# A helical minibinder against a Synechococcus sulfotransferase

The target is a sulfotransferase family protein from an unclassified Synechococcus, possibly a single domain of it.

Target sequence: MSLFLPEHSAIFLHIPKCAGQSIEKALGYRHHHRYHKLNDLPNDIENYFRFTFVRHPARRFISACKYNLRVAIATRNQLERAEFKTLSPTKKYRLHLANSEPNYTSIVDNLVEGKLKKMLTFMHQHHWLQRGKPQFIGRVENINTDFAILSNILNVKAKLQRTNESNSSVDLGHLSKKDFRRVVEYYKDDFQATGYSRKHSDF

Starting binder, 75 residues: MFKKILKKFKKKVVKKLEKSKNPKLKELGKEIKEYLYRQYKNSLSYAKNSKEGREIVIEAIKGIFIMIKRILKKS

This is the structural model for those sequences.
């Protein structure tokens, strides 16, 4: 998902679960111009400053798990009333989450089996980097410092607001070292593209 | 070449900001310096190992020039 920012001569390449809502809110967006996929970018993309934020792939995976489980619980009745074959792949998986009491191991099993390929929240981040070719790449883990640089590039006086990032109503426990290793292998291209350390101790 | 671009940026912008008496500008200089080092390190590894990485490094270099232009125009 990408956002056209005409007043800044810029495009925000919004990678899911990389603090994109906090960034968009801080920049004050009410604009109707959105690019949901990279192939919807304008033909003159080179005339725009392109930026994104990335996240440690295992941390992003954890965030995606909690988010999808939270939404699955909140929408369970709606999902159960619908005909299963009419549900999107995302809604089908959320219905599974709502009915199965998942843990990280079960979701990692689904990930490595390829069942999550069509879900943007689990899609490899490097696809956005390869297709959007951002000129500034911030990190969620450094968001205050990296956003300060970005604000100066965009010439805006924007302040990150503390968004409610709480997933306290959803508990999946801890991601084990064994499952961490499985997530690292699945997202190896993301580690290569972003430069995050693959070591559990740096996680 | 990328090393030379970073040296030039450090001389023109980072050093000027780090020596500022304004604490906010001094902090911005530190933040840019750390960002540039991170990008340099990531770019060396990625560009060496893939065609896609080389294309991304080219865009990161363009981003440094854009950063220079926009920050200096403001100041």

The site centres on a target strand, F136 to R139, and a helix bearing D146, I149, N152 and I153. Around them lie a polar patch formed by target R50, K133 and Q135, and another helix carrying Q192 and A193. The binder meets this surface with its second and third helices.

The structures here are models, so every effect on binding is computed rather than measured. Each trial alters the best design so far, called the parent, and is compared with it.

## Along the central strand and helix

Trial 1 makes Y35→N in the binder's second helix, where the tyrosine rests against target F136 and I149 and hydrogen bonds to the I137 backbone. The replacement is predicted to weaken binding and is dropped. Asparagine bonds to target R139 instead, the binder shifts, and its L28 leaves the target helix. Probably the small amide cannot cover the hydrophobic surface that lay under the ring.

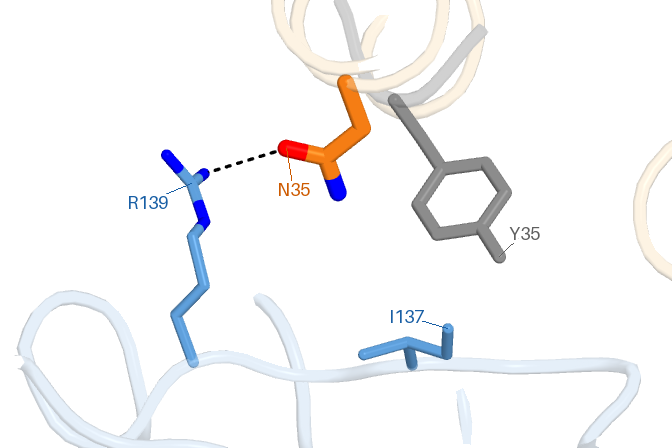
Y35→N near target I137 and R139, with the old binder laid onto the new pose, the old side chain gray, the new one orange and target residues blue. Each close-up shows one of several predicted models, with close polar atoms joined by dashes; some don't hold up in repeat predictions, and the text doesn't count them.

Trial 2 makes I71→N/K74→S near the end of the third helix. Both original residues meet target N152, the isoleucine by packing and the lysine through a hydrogen bond. The pair is computed to be strongly unfavorable, and the parent stays. The new side chains only graze target N152, I153 and N155, while binder L28 and E31 also lose contacts. This end seems to loosen, though the two effects cannot be separated.

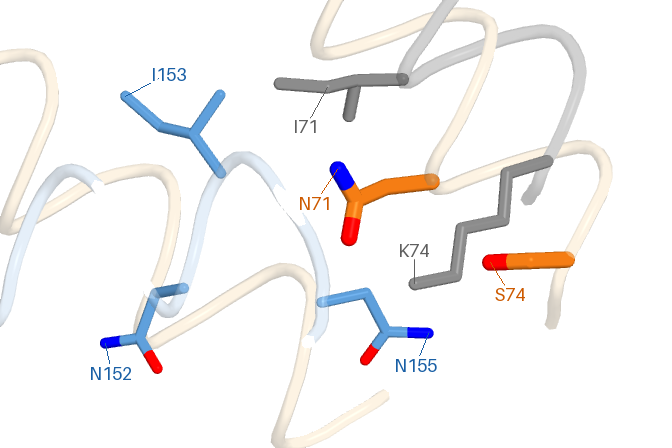
I71→N/K74→S beside target N152, I153 and N155, with the old binder superposed on the new pose.

Trial 3, L28→Q, changes a second-helix leucine lying against target I149 and N152. Predicted binding is essentially unchanged, and leucine stays. Glutamine still touches target I149 and hydrogen bonds to N152 and the A148 backbone, so polar contacts may make up for lost hydrophobic surface.

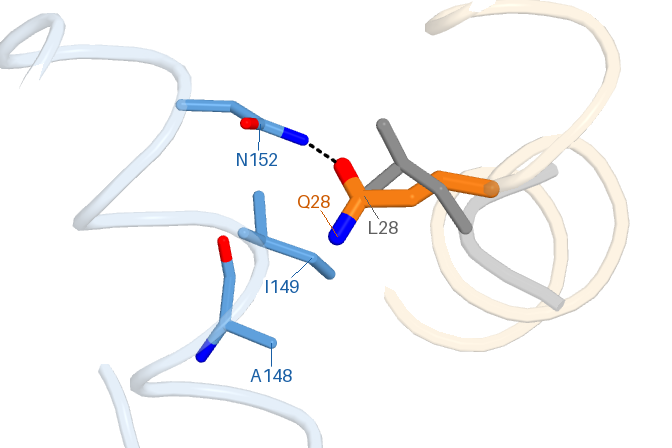
L28→Q with target A148, I149 and N152.

## The polar patch and its surroundings

Trial 4 combines I32→W/E59→D. Binder I32 touches target I149, while E59, on the third helix, forms a salt bridge with target R50, hydrogen bonds to Q135 and lies against K133. The variant is expected to be a weaker binder and is set aside. Tryptophan reaches target I149 and I153, but neighbouring binder L28 loses its contacts, and aspartate keeps only target K133. A shortened carboxylate, a crowding indole or both could be responsible.

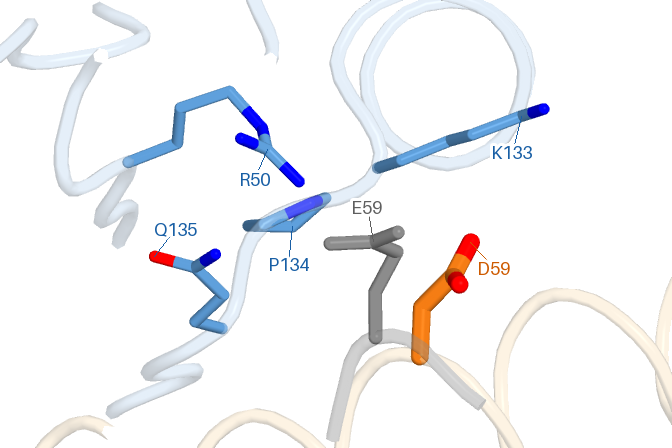
E59→D with target R50, K133, P134 and Q135.

Trial 5 makes R38→N/I56→M/E59→L. Binder R38 pairs with target D146 and bonds to the I137 backbone, despite lying against the like-charged R139. Binder I56 touches target L129 and Q130, and E59 holds the polar patch. Together the replacements are predicted to weaken binding greatly, and none is kept. Both salt bridges disappear, methionine retains only target L129, and the binder shifts. Losing the charge pairs is a plausible cause, although no single replacement is isolated.

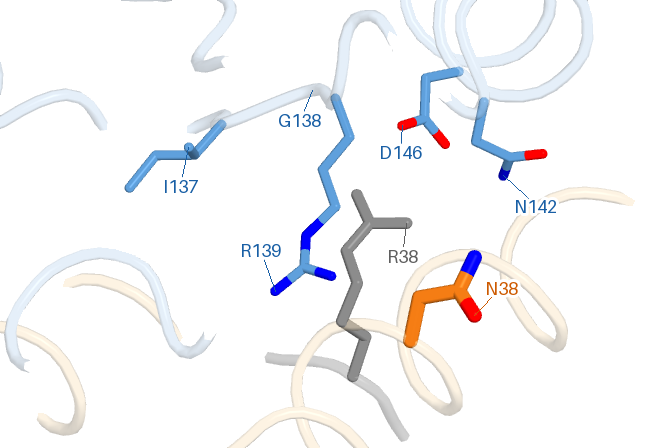
R38→N with target I137, G138, R139, N142 and D146.

Trial 6, E52→R, reverses a charge at the start of the third helix, where glutamate touches target Q130. It is computed to be highly unfavorable and is discarded. The binder adopts a different pose, with arginine bonding to the backbone of target H8 and S9. The modest original contact does not explain so large a rearrangement.

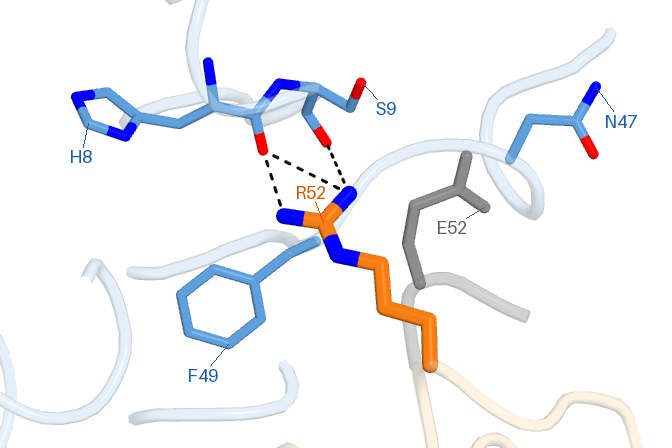
E52→R near target H8, S9, N47 and F49, with the old binder overlaid on the new pose.

Trial 7 pairs Y46→L/E59→R. The second-helix tyrosine lies on target Q192 and A193, and the glutamate is the partner of target R50. This design is expected to bind more weakly, so the parent stands. Leucine preserves the tyrosine's contacts, whereas arginine loses target R50 and Q135 and touches only K133. Binder E55 also loses its salt bridge to that lysine. The likelier culprit is a positive charge introduced into an already basic patch.

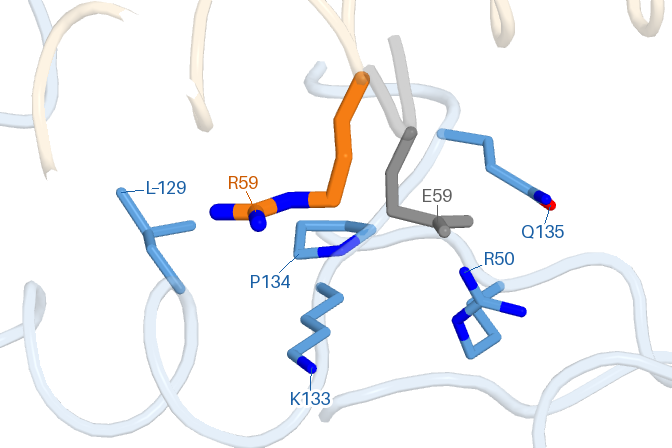
E59→R among target R50, L129, K133, P134 and Q135.

Trial 8, I66→V, trims a third-helix residue that touches target F49. The change is computed to be about neutral and is not adopted. Valine reaches the same ring, suggesting that the extra carbon contributes little.

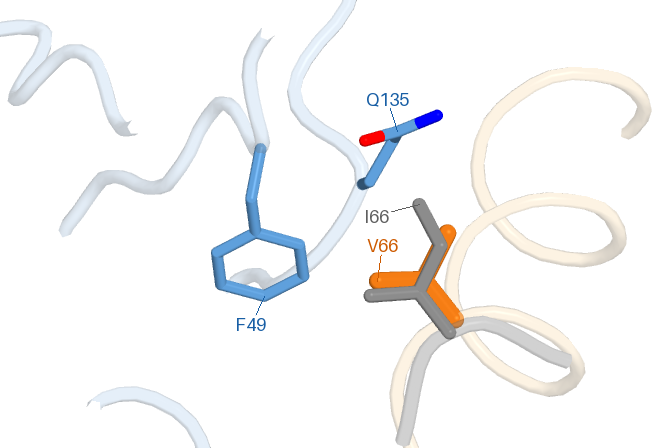
I66→V with target F49 and Q135.

## The strand face

Trial 9 makes Y35→N/E59→F, replacing both the ring over target F136 and I149 and the carboxylate facing target R50. Binding is predicted to be much weaker, and the parent is retained. The binder cannot be placed reliably, so there are no new contacts to interpret. Presumably it suffers from losing hydrophobic and charged anchors together.

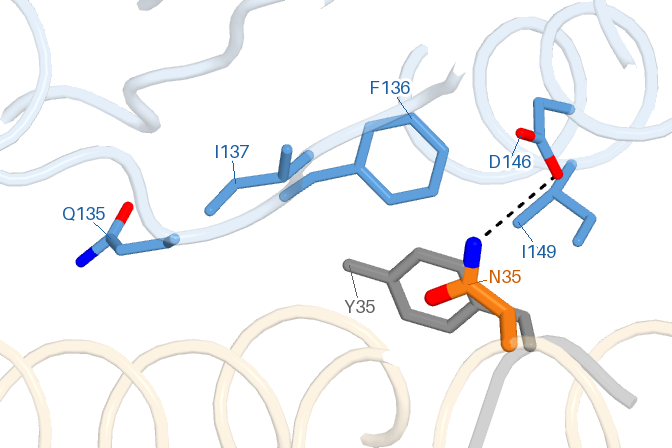
Y35→N with target Q135, F136, I137, D146 and I149.

Trial 10, Y35→F, removes just the hydroxyl from the tyrosine that covers target F136 and I149 and bonds to the I137 backbone. Predicted binding stays about level, and tyrosine remains. Phenylalanine loses that bond but nestles against target F136, I137, D146 and I149, while binder Q39 picks up backbone bonds to target Q135 and I137. Set beside the asparagine result, this suggests that the ring matters more than its hydroxyl.

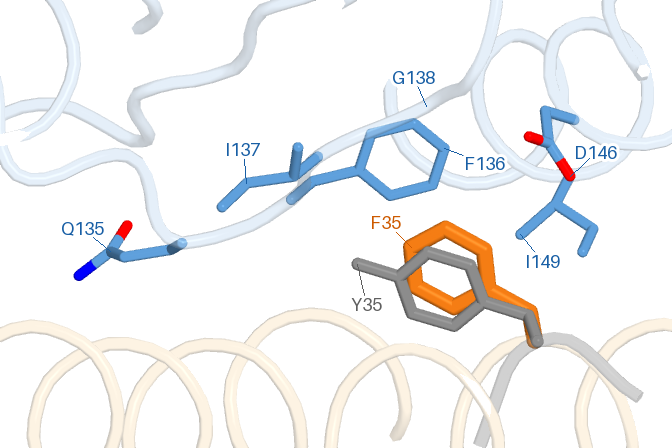
Y35→F with target Q135 to G138, D146 and I149.

## The flanking helices and the surface between them

Trial 11 makes Y46→L alone, at the tyrosine lying on target Q192 and A193. It is predicted to strengthen binding, and this design becomes the parent. Leucine keeps only the contact with target A193. A smaller aliphatic group may fit more comfortably, though the contacts do not explain the gain. The result also points to E59→R as the liability in trial 7.

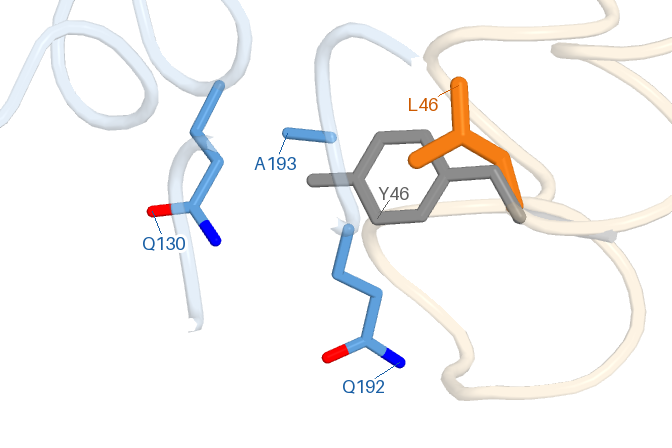
Y46→L with target Q130, Q192 and A193.

Trial 12 makes R38→H/L46→V, changing the arginine that links target D146 and I137, and the leucine on target A193. The combination is computed to be unfavorable and is dropped. Valine still meets target A193, but histidine merely brushes R139, without the salt bridge or backbone bond. Arginine's reach and charge are probably what is missed, although valine may contribute.

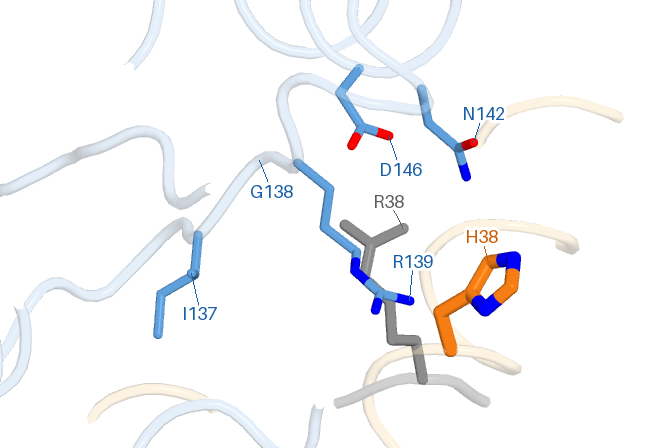
R38→H with target I137, G138, R139, N142 and D146.

Trial 13 makes N49→S/S75→I. Binder N49 touches target Q192 from the end of the second helix, and the terminal S75 has no persistent partner. The variant is expected to be a stronger binder, and both replacements carry forward. Serine still touches target Q192, isoleucine finds no lasting contact, and binder M67 loses target F136. These contacts reveal neither why the prediction improves nor which replacement is responsible.

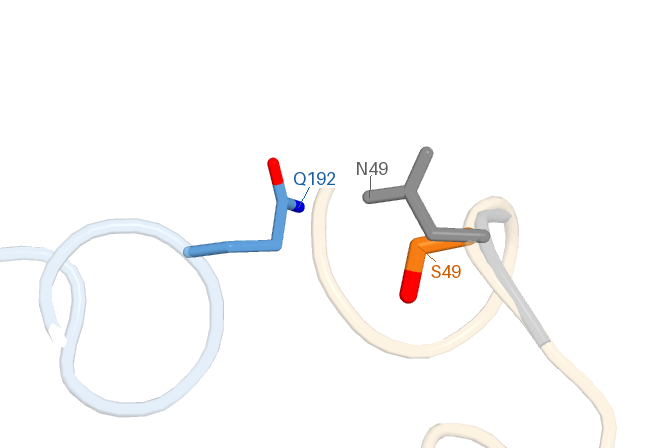
N49→S beside target Q192.

Trial 14 combines L28→D/A60→Q/K74→Q. Binder L28 lies against target I149 and N152, A60 skims target P134 and Q135, and K74 bonds to target N152. The set is predicted to weaken binding and is not kept. Aspartate bonds to target N152 but gives up I149, and binder Q60 makes only glancing contacts. Binder Q74 bonds to the target N152 backbone and touches N155. Placing a charge beside hydrophobic target I149 may be costly, though that is not tested alone.

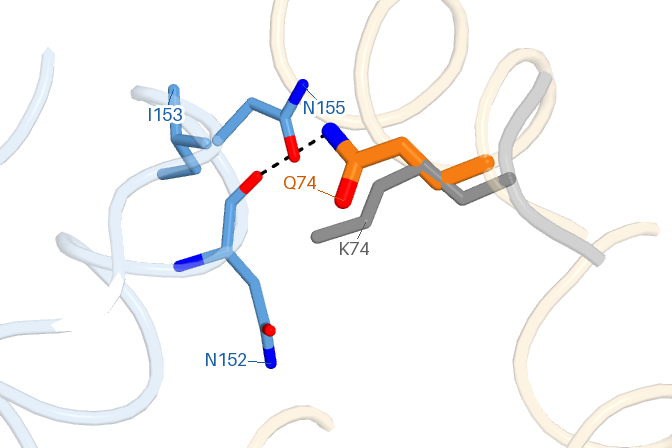
K74→Q with target N152, I153 and N155.

Trial 15 makes I32→V/L46→M/E52→R. In this parent, those residues respectively touch target I149, touch A193 and graze Q130. Computed binding hardly changes, so the parent stays. Valine retains target I149, methionine lies loosely near I137, Q192 and A193, and arginine approaches the like-charged K133. Binder S45 gains a bond to the target Q192 backbone. The penalty seen earlier for E52→R apparently depends on the surrounding sequence.

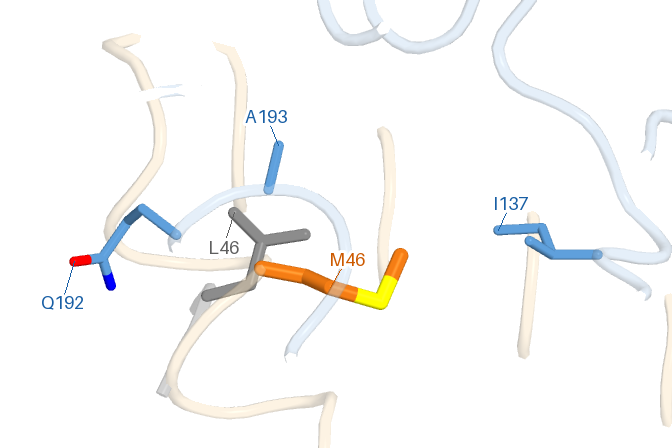
L46→M with target I137, Q192 and A193.

Trial 16 makes Y35→V/Q39→V/I56→V. The tyrosine covers target F136 and I149, the glutamine lightly touches I137, and the isoleucine meets L129 and Q130. The result is expected to be a far weaker binder and is discarded. The pose slips, leaving binder V35 on target I153, V39 without a stable partner and V56 on target L129 alone. Loss of the aromatic ring would fit the earlier results, although three β-branched valines might also destabilize the helices.

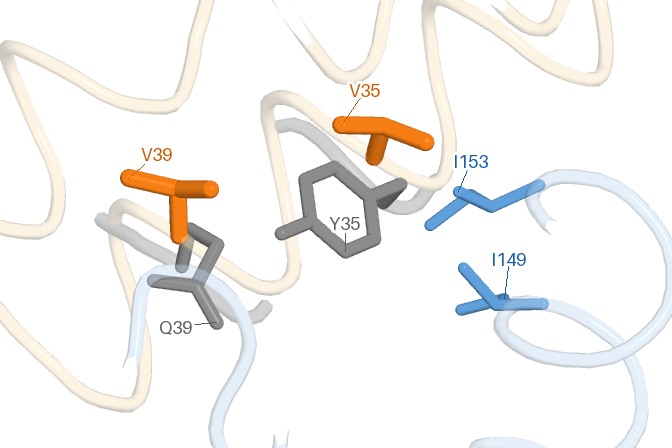
Y35→V/Q39→V near target I149 and I153, with the old binder superposed on the new pose.

Trial 17 makes L46→I/A60→I/K74→N. The leucine rests on target A193, the alanine scarcely reaches P134 and Q135, and the lysine bonds to N152. The combination is computed to be favorable and becomes the parent. Binder I60 now sits against target I137, while N74 bonds to the target N152 backbone and touches N155. Binder I46 makes only light contact, but Q39 and S45 gain bonds to the target backbone. Added hydrophobic contact at position 60 is an attractive explanation, yet the credit belongs to the set.

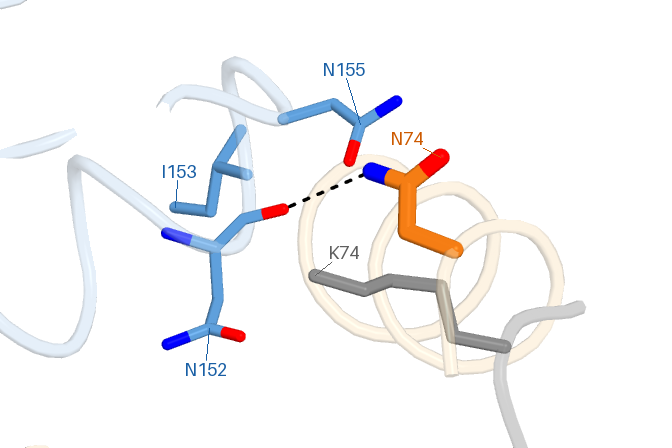
K74→N with target N152, I153 and N155.

Trial 18 makes I60→V/R70→Q in the third helix. The isoleucine contacts target I137, and the arginine lies on target I153 while bonding to the backbone of H8 and S9. Predicted binding is about the same, and the parent is kept. The new residues preserve the packing on target I137 and I153, but the arginine's hydrogen bonds go, as does packing by binder I71 and N74. Those contacts appear dispensable in this setting.

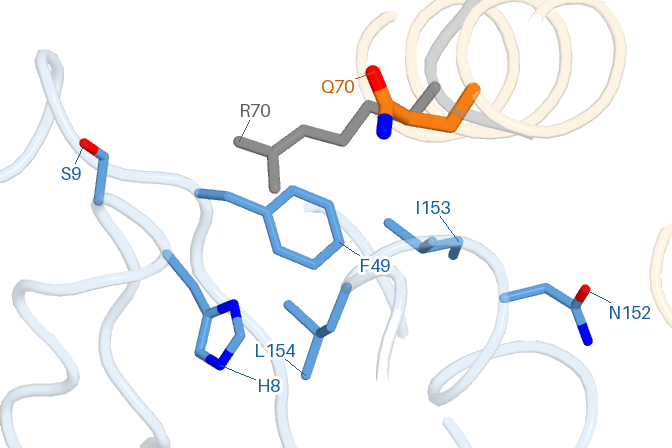
R70→Q with target H8, S9, F49 and N152 to L154.

## The interface as a whole

The best design comes from trial 17 and differs from the start by Y46→I/N49→S/A60→I/K74→N/S75→I. It is expected to be a much stronger binder than the starting design, and its interface is modelled with confidence.

Final sequence: MFKKILKKFKKKVVKKLEKSKNPKLKELGKEIKEYLYRQYKNSLSIAKSSKEGREIVIEIIKGIFIMIKRILKNI

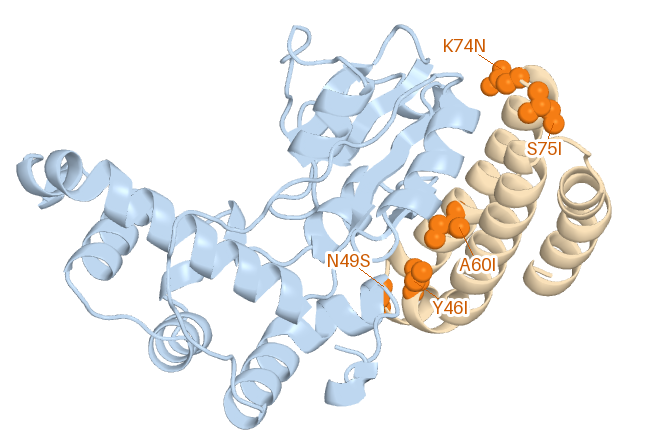
The final complex, with the target pale blue, the binder pale orange and side chains that differ from the start shown as orange spheres.

The predictions favor an aromatic ring at binder position 35, either tyrosine or phenylalanine, over target F136 and I149. They also favor two long charged side chains: arginine at 38 for target D146 and the I137 backbone, and glutamate at 59 for target R50 and Q135. Every variant that replaces either is computed to be unfavorable, although each carries other changes too.

Around these anchors, the models favor aliphatic side chains at binder positions 28, 32, 56, 60, 66 and 71, with glutamine tolerated at 28 and valine at 32, 60 and 66. At 46, leucine is preferred to tyrosine, and isoleucine appears in the best design. Serine at 49 and asparagine at 74 suit the polar edges by target Q192 and N152, though they, like isoleucine at 60 and 75, are supported only in combination.

The predictions argue against small side chains at 35, shortening or removing the charges at 38 and 59, and putting small polar residues at 71 and 74 together. Aspartate at 28 and tryptophan at 32 are suspect, and arginine at 52 is a risk that depends on the rest of the binder.